# Reading a nanobody interface with a YafQ family toxin

Our target is a bacterial toxin of the YafQ addiction module family: MAKYTILYHRKFVKDYEKLSNNDRLLVDEVIEKLANGEILDQKYKDHKLKGNLKDFRECHVKPDLLLMYEIQENILHLNLMRVGSHSDLFKK

Our starting binder is a nanobody of 121 residues: QVQLVESGGGLVQPGGSLRLSCAASGIRIRFATMGWYRQAPGKQRELVARSSSGSFTDYADSVKGRFTISRDNDKSTVYLQMNSLKPEDTAVYYCNILYIDPDTDEPEDSWGQGTQVTVSS

Co-folded model of the target and the binder:
Amino acid sequence: MAKYTILYHRKFVKDYEKLSNNDRLLVDEVIEKLANGEILDQKYKDHKLKGNLKDFRECHVKPDLLLMYEIQENILHLNLMRVGSHSDLFKK
Amino acid sequence: QVQLVESGGGLVQPGGSLRLSCAASGIRIRFATMGWYRQAPGKQRELVARSSSGSFTDYADSVKGRFTISRDNDKSTVYLQMNSLKPEDTAVYYCNILYIDPDTDEPEDSWGQGTQVTVSS
Repeated sequence: MAKYTILYHRKFVKDYEKLSNNDRLLVDEVIEKLANGEILDQKYKDHKLKGNLKDFRECHVKPDLLLMYEIQENILHLNLMRVGSHSDLFKK
Repeated sequence: QVQLVESGGGLVQPGGSLRLSCAASGIRIRFATMGWYRQAPGKQRELVARSSSGSFTDYADSVKGRFTISRDNDKSTVYLQMNSLKPEDTAVYYCNILYIDPDTDEPEDSWGQGTQVTVSS
């Protein structure tokens, strides 16, 4: 009985397909926690982004593997926006 | 254009089993949320089971332990194995796919036409 319905955005799909199988498993575990409405443990460093990304959140699946997502509480959607290294997500 | 084709419904006695299939065309289902809903006469359509990827599944309380959703991404097909069927499971079962439209970047869903499941003595 997941709280949120998961949506896989185009850029996330491209990012995800570049990951190793092991990294995909780690990302999937965090996605499951988020979809269930769990508060992420502090080790994930989950936080809101700023500026033009203020509607999004970021957490650390592992030290250099970041998941960018959005929760639309009014329609119970979990939008998966990006996944990858800090360089991959914020380069330039 | 996404199209869904359901199969596997029928008449079965209480305690019996059925396996529903839903084949999707026009889309790769790996990155879509697919699910089975049901609607009994006079009732609202309700979620039965949902698969958001190969590893994440979700079930209504009334079917947990009896129904299993699975998917075959290579065949673009989702399945519902229904065991220990009860008269209360009698309904039209609908397959649904929820995805992000690549042209509009917006959520979109499609529904099958439904398959009847009847459980009676």

The site centers on the target's first strand, T5 to Y8, with the N-terminus and nearby helices around it. Binder T33, S52, L98, I100 and P107 lie along that strand, while binder R50 and D58 reach the N-terminus. Binder F31 and F56 rest against helical residues, and binder R28 forms a salt bridge with target E17. Numbering is sequential along each chain, with no antibody scheme.

The structures here are computed, so take every effect on binding as a prediction, too. Each mutant is built on and compared with the best design so far, our baseline. All mutations are in the binder.

## 1. L98→V

We begin in CDR3 with L98→V, and the mutant ranks higher. Valine touches target T5 and L7, just as leucine does, so the contacts don't explain the gain. Its branched side chain may suit the local backbone better. V98 enters the baseline.

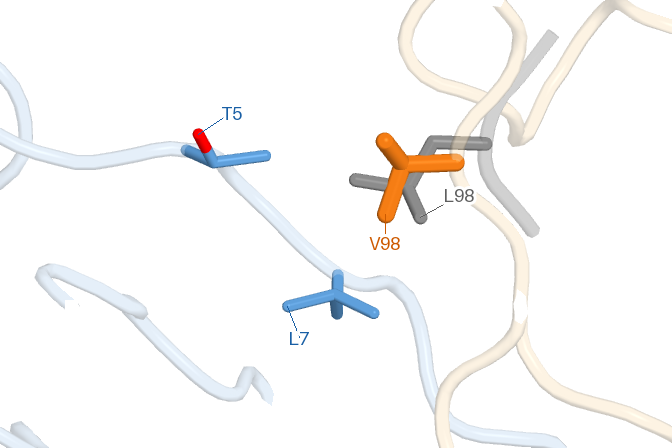
L98→V beside target T5 and L7, with the old side chain in gray, the new one in orange and target residues in blue. Throughout, dashed lines are the polar contacts of just the one model drawn; the description keeps to bonds found in a majority of the models.

## 2. I100→T

With I100→T, also in CDR3, predicted affinity is lower. Isoleucine lies against target L7, Y8 and H9. Threonine trades that for a hydrogen bond to the Y8 backbone, while binder D105 picks up target H9. The new bonds apparently don't repay the lost nonpolar contact, so we keep I100.

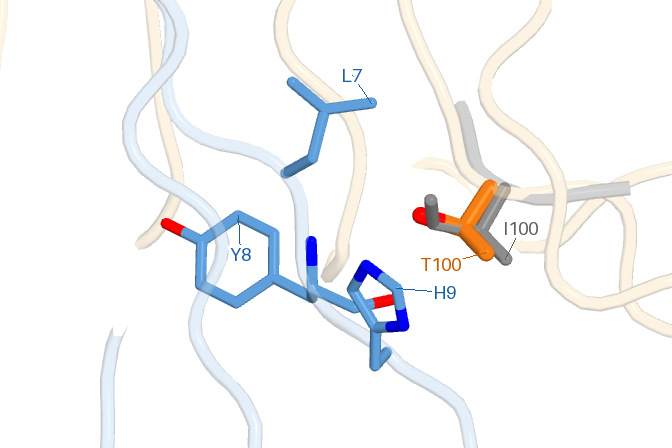
I100→T with target L7, Y8 and H9.

## 3. S52→L

Over in CDR2, S52→L is predicted to be beneficial. Serine only grazes target I6 and Y8, whereas leucine settles against A2 and I6, plausibly covering exposed hydrophobic surface. CDR3 adjusts too: binder D105 hydrogen-bonds to target H9 and the R10 backbone, and binder V98 slips off target L7. We carry L52 forward.

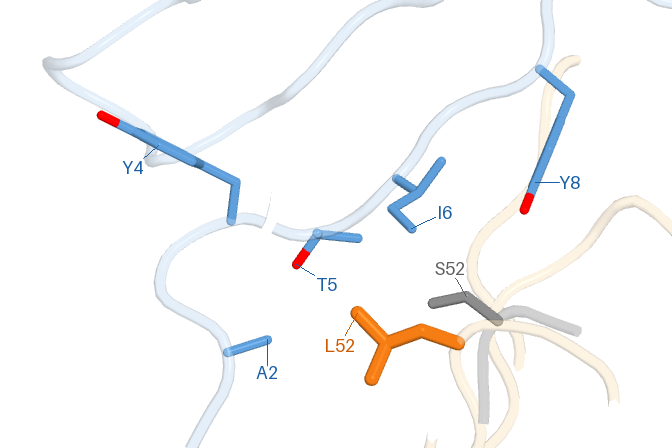
S52→L with target A2, Y4, T5, I6 and Y8.

## 4. S53→E, F56→A, V98→G, P102→R

Now we combine S53→E and F56→A in CDR2 with V98→G and P102→R in CDR3. This mutant is far inferior by the score, and it cannot be placed reliably on the target.

In the baseline, binder F56 covers target A2, I6, E32, A35 and N36, and binder V98 meets target T5. Binder S53 brushes target Y8, and the backbone of binder P102 bonds to target R10. Stripping down the hydrophobic side chains is a plausible cause, but we can't apportion blame. The baseline stands.

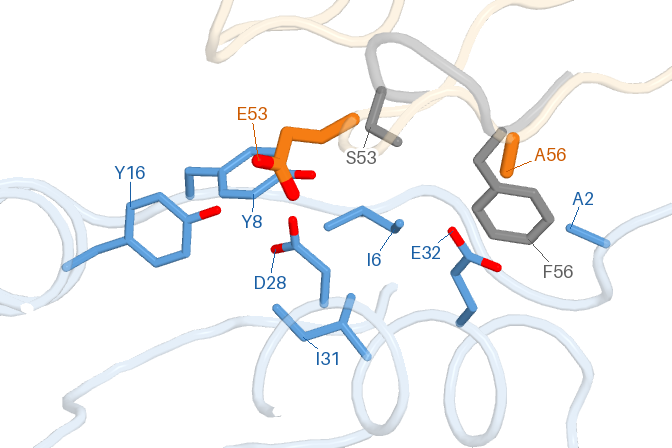
F56→A and S53→E laid onto the baseline pose, near target A2, I6, Y8, D28 and E32.

## 5. F31→R

Here is F31→R in CDR1, and predicted affinity is much lower. The phenylalanine ring nestles among target Y8, V13, Y16 and E17, and with arginine no dependable arrangement emerges. In this baseline, a flexible, charged side chain seems unable to replace a ring on that largely nonpolar patch. F31 stays.

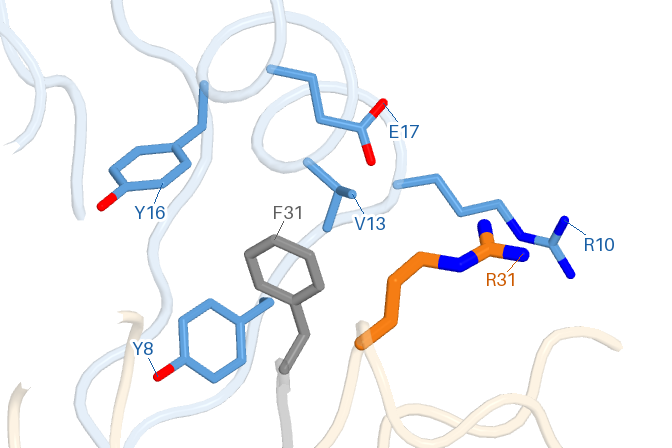
F31→R with target Y8, R10, V13, Y16 and E17.

## 6. A32→G, F56→L

Pair A32→G in CDR1 with F56→L in CDR2, and the mutant is superior by the score. Glycine, like alanine, only skims target Y8. Leucine keeps target A2, E32 and A35 but gives up I6 and N36.

Look at the neighbors, though. Binder R30 gains a salt bridge with target D28, and binder S53 and S55 hydrogen-bond to target E32. Smaller side chains may let the loops approach this acidic helix, although we can't credit either mutation alone. Both join the baseline.

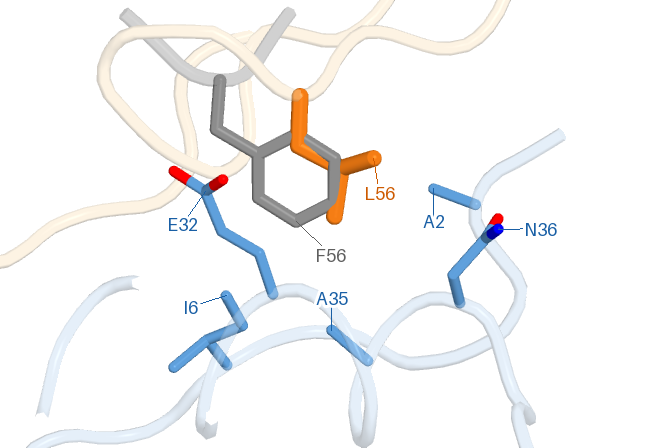
F56→L with target A2, I6, E32, A35 and N36.

## 7. D109→N

D109→N, in CDR3, is predicted to be neutral. Neither residue makes lasting contact with the target, which fits with the charge mattering little here. We leave D109 in place.

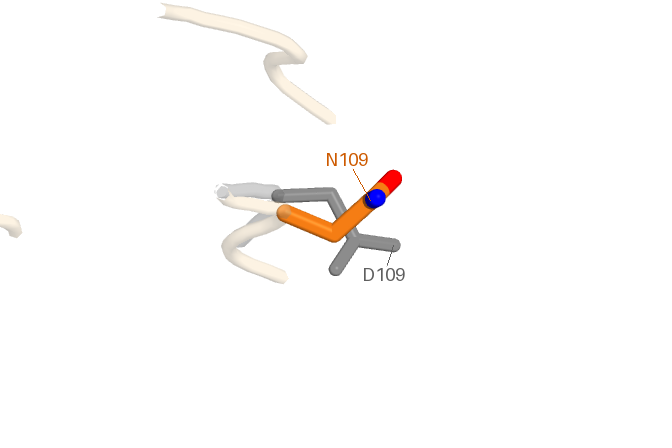
D109→N, with no target residue close enough to be drawn.

## 8. R30→N

Back in CDR1, R30→N ranks much lower. Arginine hydrogen-bonds to target Y16 and pairs with target D28, while the shorter, uncharged asparagine holds on to nothing. Binder S53 also loses its bond to target E32, and binder D105 its packing against target H9. Reach and positive charge seem important here in this baseline, so R30 remains.

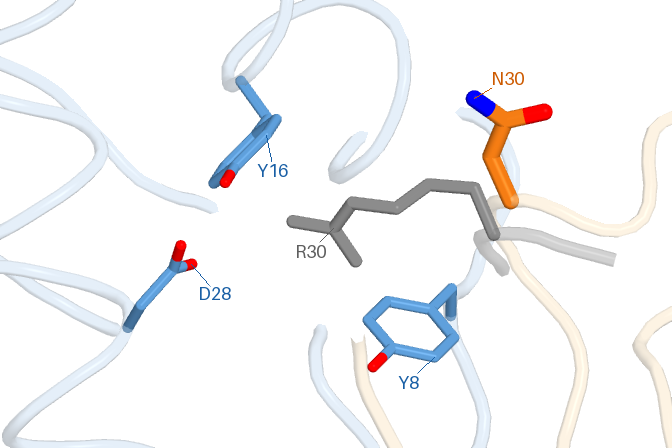
R30→N with target Y8, Y16 and D28.

## 9. F31→R, M34→V, G54→E, S55→R

Take F31→R and M34→V in CDR1, together with G54→E and S55→R in CDR2. Predicted affinity is higher, and this becomes our baseline.

Binder R31 leaves the phenylalanine's patch, lies against target R10 and hydrogen-bonds to the backbone of target Y8, partly through its own backbone. Binder T33 adds a backbone-to-backbone bond with target I6, so CDR1 now pairs with the edge of the target strand. Binder L52 bonds through its backbone to target Y8 and lets go of A2, and framework L47 reaches target M1.

Meanwhile, binder R55 swaps serine's bond with target E32 for a salt bridge with D28, as binder R30 releases D28 and Y16. Binder V34 and E54 make no persistent contact. Remember that F31→R alone ranks much lower on an earlier baseline. Its effect evidently depends on its company, and no single mutation gets the credit.

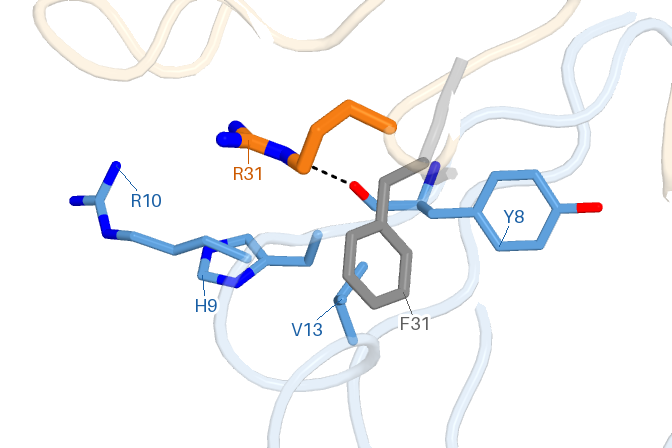
F31→R near target Y8, H9, R10 and V13, with the old binder laid onto the new pose.

## 10. R31→S, L52→T, L56→H, D58→L

We try R31→S in CDR1 with L52→T, L56→H and D58→L in CDR2. The set is predicted to be strongly deleterious, leaving the binder's position uncertain.

In the baseline, binder R31 meets target Y8 and R10, and binder L52 covers target I6. Binder L56 is lightly engaged, and binder D58 holds target M1 and the A2 backbone. Threonine offers less nonpolar surface, and leucine has no side-chain group to hydrogen-bond as aspartate can. Several losses may add up, and we adopt none of these mutations.

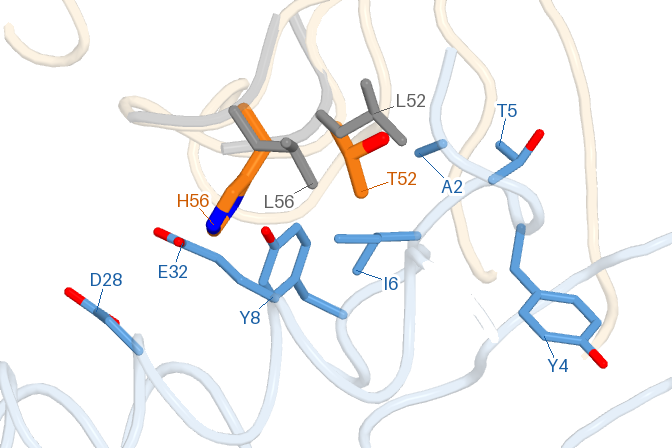
L52→T and L56→H laid onto the baseline pose, near target A2, I6, Y8, D28 and E32.

## 11. R28→Y, L56→N

With R28→Y in CDR1 and L56→N in CDR2, the mutant ranks far lower. Tyrosine loses the salt bridge to target E17 and finds no substitute. Asparagine, like leucine, just brushes target I6, E32 and A35, but no longer A2. The missing charge pair is the clearest difference, though a polar group beside I6 and A35 could also cost something. We keep the baseline.

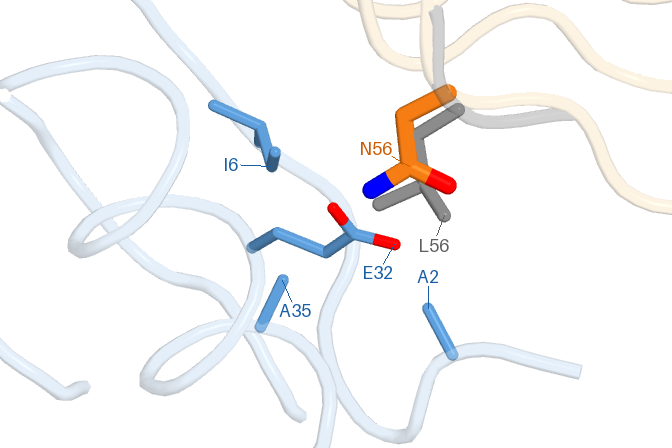
L56→N with target A2, I6, E32 and A35.

## 12. R30→K, G32→P, R55→F, P102→S

This mutant carries R30→K and G32→P in CDR1, R55→F in CDR2 and P102→S in CDR3. Predicted affinity is far lower, and the modeled complex is unreliable.

Binder R30, G32 and P102 touch the target only lightly in the baseline. But phenylalanine cannot form the salt bridge with target D28, and proline could distort the backbone that runs along target I6 to Y8. Either is a reasonable suspect, and the whole set is dropped.

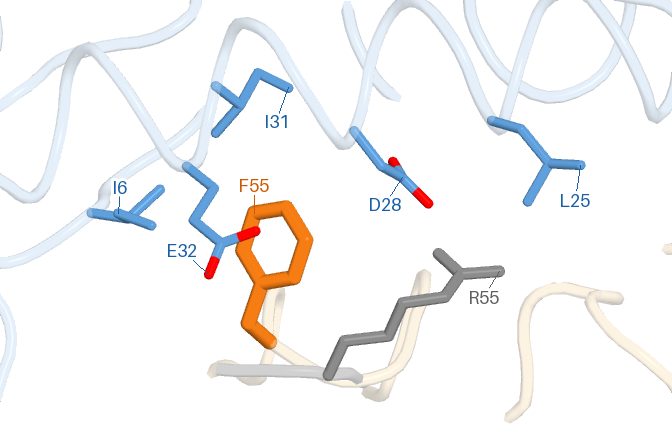
R55→F with target I6, L25, D28, I31 and E32.

## 13. T33→K

T33→K, in CDR1, is far inferior by the score. Threonine sits against target T5 and hydrogen-bonds to the I6 backbone, and with lysine no convincing complex forms. A long, charged side chain probably doesn't fit where the backbones come so close. We retain T33.

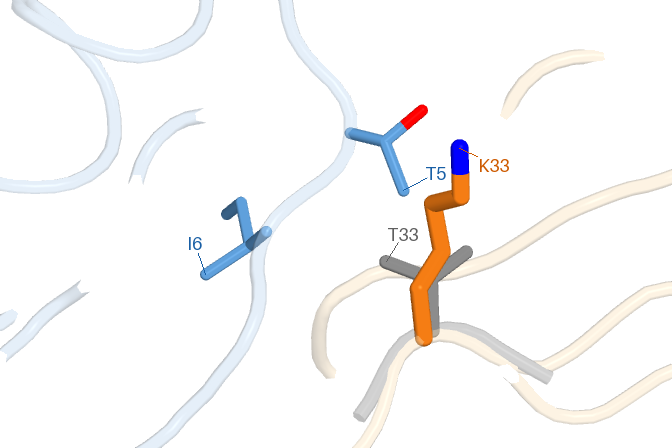
T33→K laid onto the baseline pose, beside target T5 and I6.

## 14. R55→Q

What about R55→Q in CDR2? It is predicted to be strongly deleterious. Arginine both lies against target D28 and pairs with its charge. Glutamine is shorter and neutral, and the binder no longer docks convincingly. This lone mutation suggests that the salt bridge is an anchor in this baseline, and R55 stays.

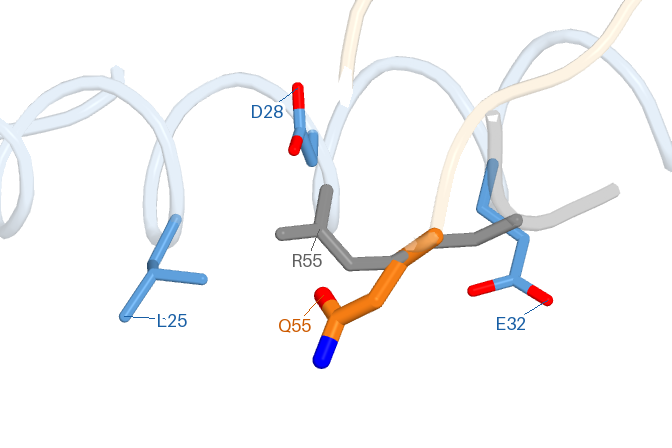
R55→Q with target L25, D28 and E32.

## 15. L56→Y

Next door, L56→Y ranks much lower. Leucine only skirts target A2, I6, E32 and A35, while tyrosine presses against A2 and E32 and hydrogen-bonds to N36. These firmer contacts don't account for the drop. Perhaps the ring crowds the present arrangement of the loop. We keep L56.

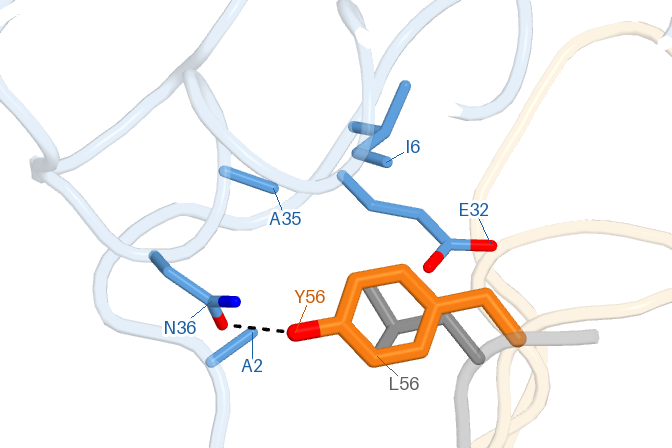
L56→Y with target A2, I6, E32, A35 and N36.

## 16. R28→Y, G32→K, R50→L, Y99→M

Consider R28→Y and G32→K in CDR1, R50→L in CDR2 and Y99→M in CDR3. Predicted affinity is much lower, with no trustworthy placement of the binder.

Tyrosine lacks the charge to pair with target E17, and leucine cannot reproduce arginine's hydrogen bonds to target T5 and the A2 backbone. Lysine adds bulk beside the target strand, while binder Y99 has only slight contact with target L7 to lose. We can't separate these effects, and the baseline is unchanged.

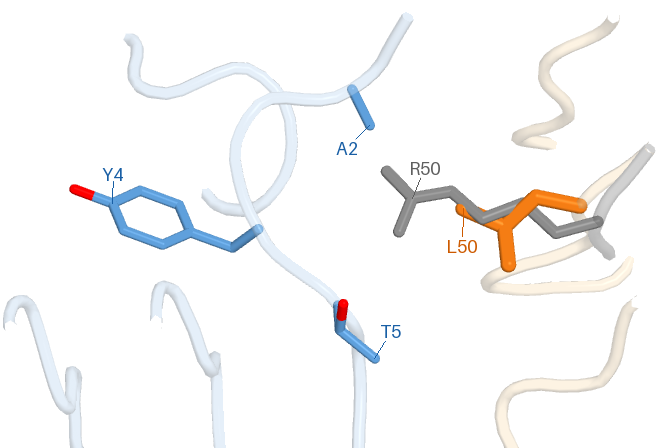
R50→L laid onto the baseline pose, near target A2, Y4 and T5.

## What this target wants

Our best design is mutant 9, which ranks far higher than the start and has a confidently modeled interface. It carries F31→R, A32→G, M34→V, S52→L, G54→E, S55→R, F56→L and L98→V.

Here is its sequence: QVQLVESGGGLVQPGGSLRLSCAASGIRIRRGTVGWYRQAPGKQRELVARSLSERLTDYADSVKGRFTISRDNDKSTVYLQMNSLKPEDTAVYYCNIVYIDPDTDEPEDSWGQGTQVTVSS

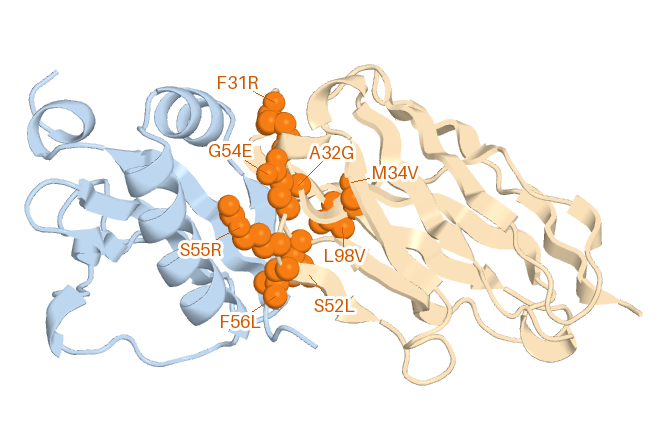
The final complex, with the target in pale blue, the binder in pale orange and side chains that differ from the start as orange spheres.

The predictions favor a binder that runs along the target's first strand. Binder R31 and a compact T33 hydrogen-bond to the backbone of target Y8 and I6. Aliphatic side chains cover the strand: binder L52 on target I6, V98 on target T5 and L7, and I100 on target L7, H9 and N79.

Around that core, they favor arginine at binder 55 for target D28 and, with less direct evidence, at binder 28 for target E17. Binder R50 and D58 supply hydrogen bonds at the target's N-terminus, though neither is tested alone.

In this design, the predictions argue against a long, charged residue at binder 33, loss of the charge at 55 and tyrosine in place of leucine at 56. Earlier mutants also discourage a polar residue at 100 and introducing R31 by itself. Above all, they favor judging each mutation alongside its neighbors, since an added hydrogen bond can accompany lower predicted affinity.